# Mutations in a nanobody designed against 2-aminomuconate deaminase

Target, 2-aminomuconate deaminase from Planctomycetota: MNDHVTDSERAPEPVGPYPHARRAGEFIFLSGVGPRSRGTKEIPGVTLSEDGNIVDYCIETQCRSCFENVQKVVEDAGAHWNEVVDVAVYLTDMKKDFAVFNRVYEEYFGEIRPCRTTVEVGALPTPIAVELKVIVHAPRG

Starting nanobody: EVQLVESGGGLVQAGESLRLSCAASGSIGSIIYMGWYRQPPGKQREGVAAIFRSGSTDYAESVKGRFAISKANAKNTVYLQMNSLRPEDTAVYYCKVFSTRGSYWGQGTQVTVSS

This is the structural model for those sequences.
Amino acid sequence: MNDHVTDSERAPEPVGPYPHARRAGEFIFLSGVGPRSRGTKEIPGVTLSEDGNIVDYCIETQCRSCFENVQKVVEDAGAHWNEVVDVAVYLTDMKKDFAVFNRVYEEYFGEIRPCRTTVEVGALPTPIAVELKVIVHAPRG
Amino acid sequence: EVQLVESGGGLVQAGESLRLSCAASGSIGSIIYMGWYRQPPGKQREGVAAIFRSGSTDYAESVKGRFAISKANAKNTVYLQMNSLRPEDTAVYYCKVFSTRGSYWGQGTQVTVSS
């Protein structure tokens, strides 16, 4: 119904009442994006206990899944990859994961070089180790 | 300028196979993924399959287990192997490339599956 809202059919289903992206003027704001595939609750690169707690994970696998989900949402919102201008990165274990995260991040974002902030957080809403908040600048023509 | 060249479409009977290919050229930027969409008669264009630079693949539910997407990195070429074809797979199939510089579409190739 709303041309300013993106509900991607390729990115993982939202875990709450929000769209994948929302346009305001020339800017498009993505909701937080984490690793996961559409149509499943399975999270790439994680091993969970019977209680759903993280036993182990591969940050590289999670980053690749997460970054490719961002790419799907950016395209579905009608934008180009090089229009990504700002990225907030949320890690759950900065000391353990930053070096690998940063290497994989360069593979996906190194050519387009958006602004970036990277912080450690206590938890994320699903059993994941990385999540991105992304802003796009997509002029209307 | 960017050019996507599709080939491999045609008329086949249900149960048969086809292989589509698409080669990308021109000032396309760094390719993020390549893939296929299709437009069935009288319907909206829909996604079929995509393959990312990493090798990760996505498929529409209606084609999982029957279609396989692959790529030849050195040739900027994507392939779609379509097995066990059904009349509902009849559509114009479009090559799609998403890159750092934009989204690009081929001109389409007709696939017709007779019962």

The site is a largely helical surface where target glutamates E68, E75 and E111 accompany Q71, K72, H80 and W81. Numbering is sequential along each chain, and all mutations are in the nanobody. All structures and outcomes are computed predictions, untested by experiment. Each design is built on and compared with the working design, the best so far.

## F52I

F52 in CDR2 rests against target E68 and K72. The isoleucine design ranks far worse and has no reliable pose. A branched side chain probably cannot replace the ring's broad face.

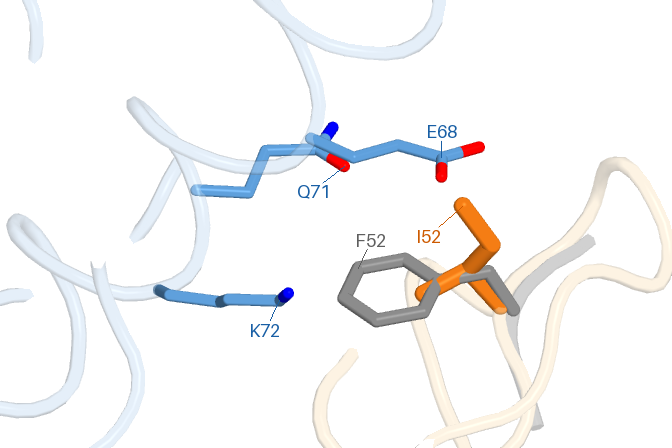
F52I overlaid on the earlier pose, with the old side chain gray, the new one orange and target E68, Q71 and K72 blue. Here and below, any dashes link polar atoms that lie close in one sampled model; a bond that most other predictions lack is treated as absent in the text.

## Y33K

Y33 in CDR1 hydrogen-bonds to target R10 and E75. With lysine, the design ranks about the same and is not kept. The pose shifts, K33 forms a salt bridge with target E68, and F52 trades that glutamate for target Y108. Gains and losses appear to cancel.

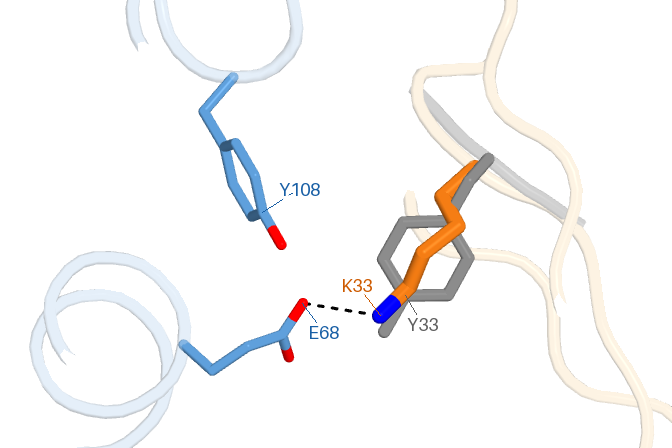
Y33K near target E68 and Y108, with the old binder overlaid on the new pose.

## I32S

I32 in CDR1 lies against target Q71 and W81. Serine scores far below it, leaving the placement uncertain. A small polar residue likely leaves the tryptophan poorly covered.

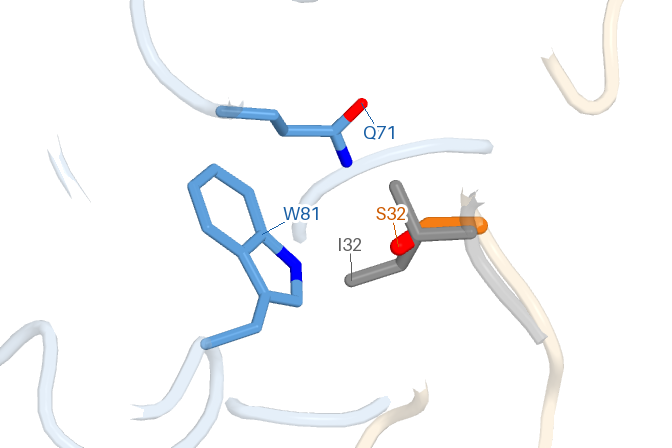
I32S overlaid on the earlier pose, near target Q71 and W81.

## Y33F + S54E

Y33 hydrogen-bonds to target R10 and E75, and S54 in CDR2 to target E68. The pair ranks far worse, with no dependable pose. Losing the tyrosine hydroxyl or bringing a carboxylate near E68 could be responsible.

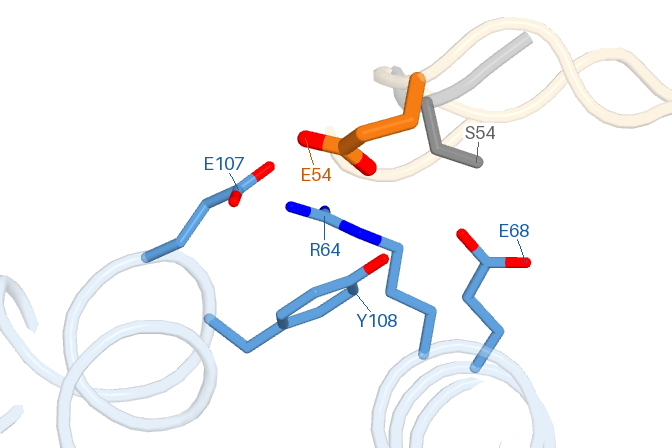
S54E overlaid on the earlier pose, near target R64, E68, E107 and Y108.

## F52L + S54G

Both original residues touch target E68, and F52 also meets target K72. This design scores far below the working design and cannot be placed reliably. It removes a ring and a hydroxyl together, so their costs cannot be separated.

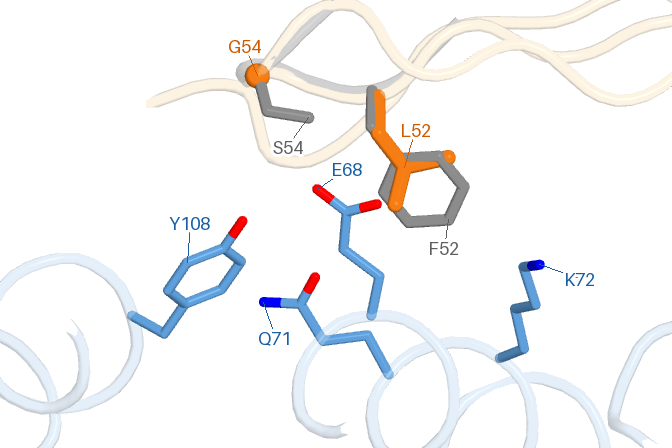
F52L + S54G overlaid on the earlier pose, near target E68, Q71, K72 and Y108.

## T100G

T100 in CDR3 makes backbone hydrogen bonds with target N82. Glycine ranks far worse, and the pose becomes uncertain. Since glycine retains the backbone groups, threonine may contribute by packing or by restraining the loop.

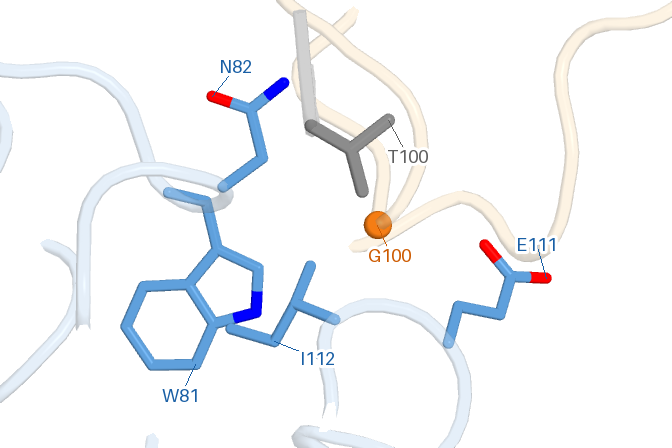
T100G near target W81, N82, E111 and I112.

## F98I

F98 in CDR3 sits among target Q71, E75, H80 and W81. The isoleucine design scores far below the working design, with no trustworthy pose. This patch seems to need the reach of a flat ring.

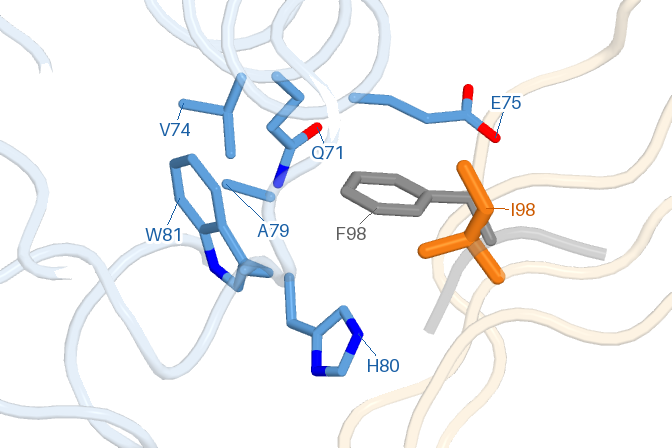
F98I overlaid on the earlier pose, near target Q71, V74, E75, A79, H80 and W81.

## D58T + S103T

D58 in CDR2 forms a salt bridge with target K72, and S103 in CDR3 hydrogen-bonds to target E75. The pair ranks far better and becomes the working design. In a shifted pose, T58 contacts target R64, and T103 hydrogen-bonds to target Q71 and E75. Y33 gives up its bonds to target R10 and E75 for one to E68, and leans on target Y108. Less negative charge may suit this acidic surface, but neither mutation can be credited alone.

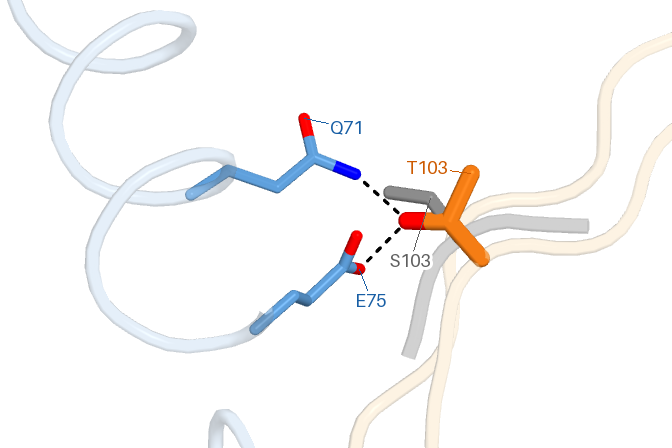
S103T near target Q71 and E75, with the old binder overlaid on the new pose.

## F52W

F52 now lies against target E107 and Y108. Tryptophan ranks worse. It keeps both contacts and reaches target R64, but Y33 loses its contact with Y108, suggesting that the larger ring crowds its neighbor.

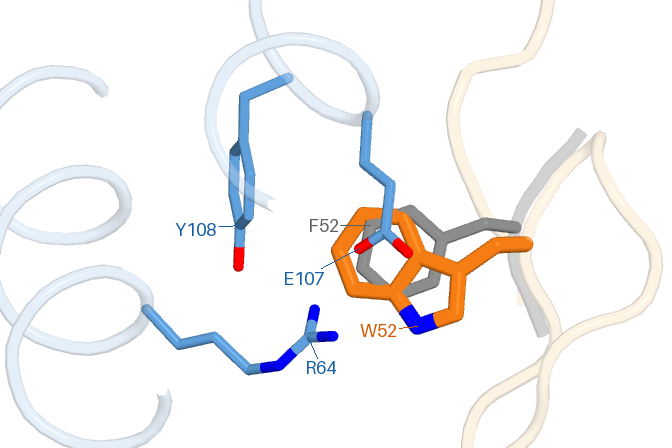
F52W near target R64, E107 and Y108.

## F98E

F98 covers target Q71 and W81 in the working design. Glutamate scores far below it and yields no reliable placement. The likely costs are lost aromatic packing and a negative charge near target E75.

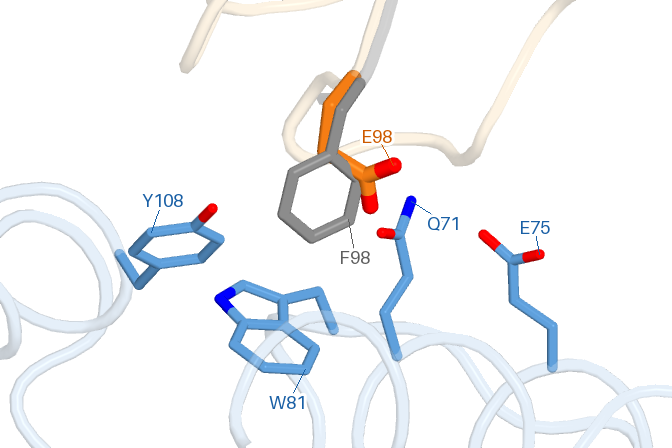
F98E overlaid on the earlier pose, near target Q71, E75, W81 and Y108.

## T103K

T103 hydrogen-bonds to target Q71 and E75. With lysine the design ranks far worse, and its pose is unresolved. Although the charge complements E75, a long side chain probably cannot reproduce the close bonds of a hydroxyl.

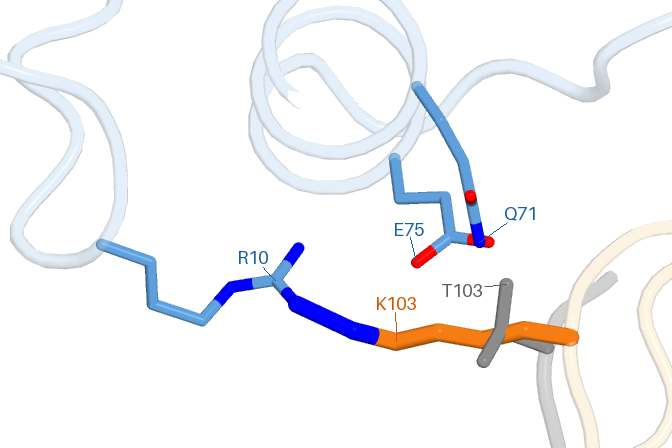
T103K near target R10, Q71 and E75.

## Y33I + T103D

Y33 touches target E68 and Y108, while T103 bonds to target Q71 and E75. Together the mutations score far below the working design and give no credible pose. Isoleucine cannot donate a side-chain hydrogen bond, and aspartate may repel E75; either could matter.

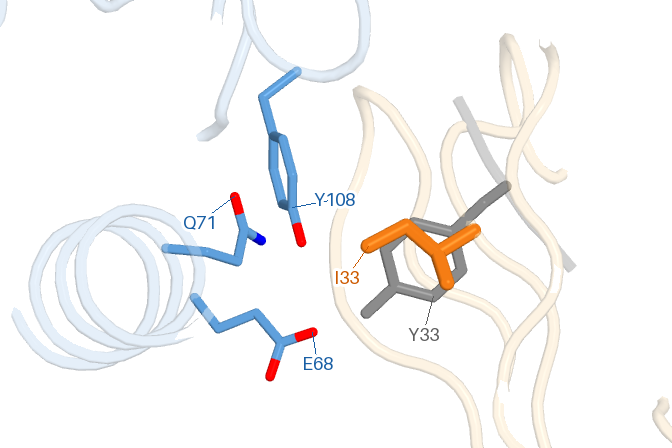
Y33I near target E68, Q71 and Y108.

## F98L

F98 contacts target Q71 and W81. The leucine design ranks worse. L98 keeps Q71 but loses W81, and T103 loses its backbone bond to target E75. Hydrophobicity alone appears insufficient here.

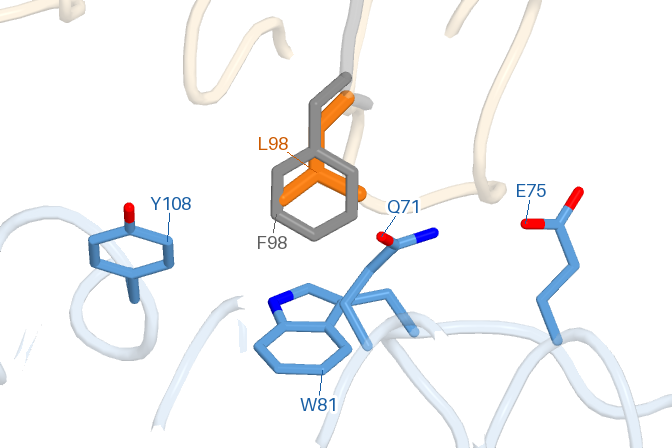
F98L near target Q71, E75, W81 and Y108.

## F52I + R101H

F52 meets target E107 and Y108, and R101 in CDR3 makes a backbone hydrogen bond with target H80. The design ranks far worse and lacks a dependable pose. F52I alone was costly in the starting design and may explain this, leaving the effect of R101H unknown.

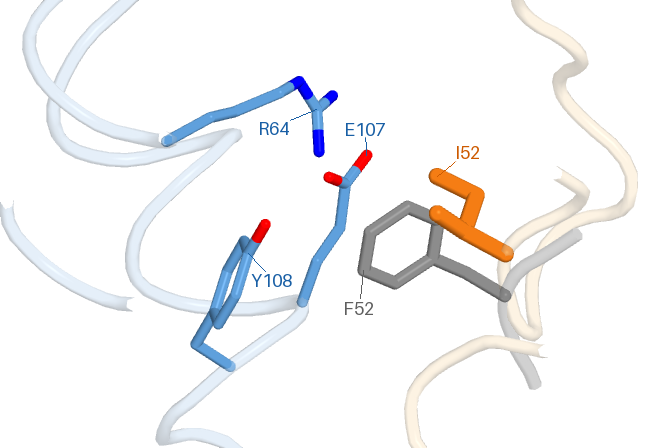
F52I near target R64, E107 and Y108.

## S30V + I32F

In CDR1, S30 touches target E111 and I32 touches target W81. The pair scores far below the working design, with uncertain placement. The added bulk may not fit, though neither mutation is tested alone.

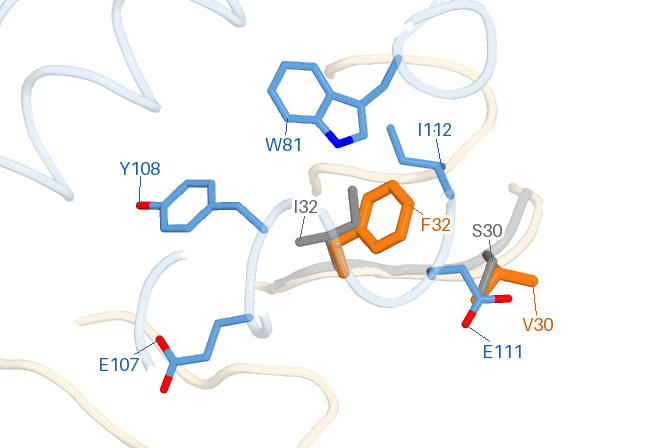
S30V + I32F overlaid on the earlier pose, near target W81, E107, Y108, E111 and I112.

## S99G

S99 in CDR3 only grazes target W81. Glycine ranks better and joins the working design. Its own contact stays marginal, while nanobody K96 gains a hydrogen bond to target Q71 and T103 loses its backbone bond to target E75. These contacts do not clearly explain the gain; glycine may let the loop settle more comfortably.

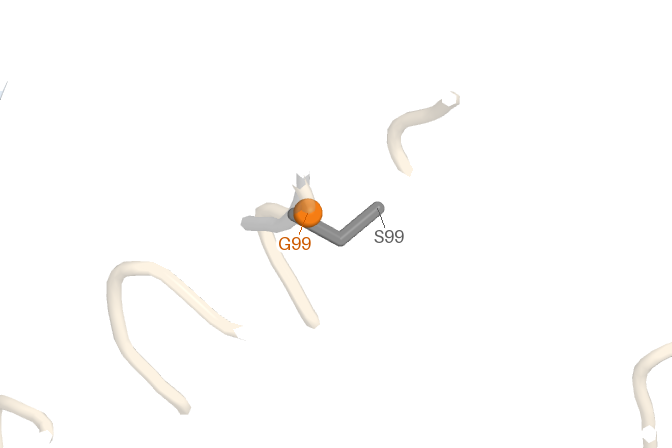
S99G, with no target residue close enough to be drawn.

## I32L

I32 rests on target W81. Its isomer leucine scores below it, only brushing target W81, E107, Y108 and E111. The shape of isoleucine seems to fit the tryptophan more closely.

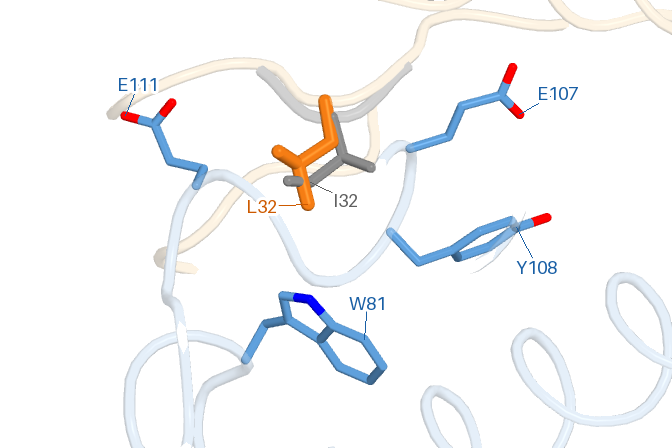
I32L near target W81, E107, Y108 and E111.

## The final design and the target's preferences

The best design carries D58T + S99G + S103T. It ranks far better than the start, and its predicted interface is moderately confident.

Final nanobody: EVQLVESGGGLVQAGESLRLSCAASGSIGSIIYMGWYRQPPGKQREGVAAIFRSGSTTYAESVKGRFAISKANAKNTVYLQMNSLRPEDTAVYYCKVFGTRGTYWGQGTQVTVSS

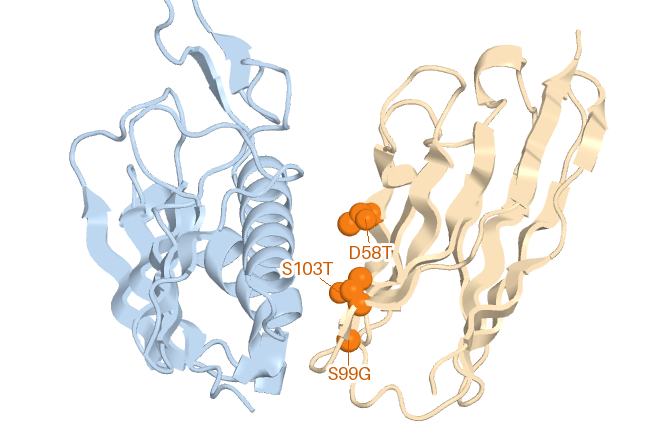
The final complex, with the target pale blue, the nanobody pale orange and the side chains that differ from the start as orange spheres.

The predictions favor closely fitted nonpolar side chains: I32 and F98 against target W81, and F52 against target E107 and Y108. Every replacement tried at these positions ranks worse, even conservative ones.

Around them, the favored design offers hydroxyls and positive charges to the target's glutamates. Nanobody Y33, framework Y37 and K96 engage target E68, while S56 bonds to target E107, R53 to target E111, and T103 to target Q71 and E75. The backbone at T100 and R101 bonds to target H80, W81 and N82, and T100 also nestles against target E111 and I112. Glycine is favored at nanobody position 99, and threonine at 58 and 103 as a pair.

The predictions argue against resizing the nonpolar anchors, placing glycine at 100, or adding acidic residues near the target's glutamates. Positive charge alone is not enough: lysine makes no clear difference at 33 and ranks far worse at 103.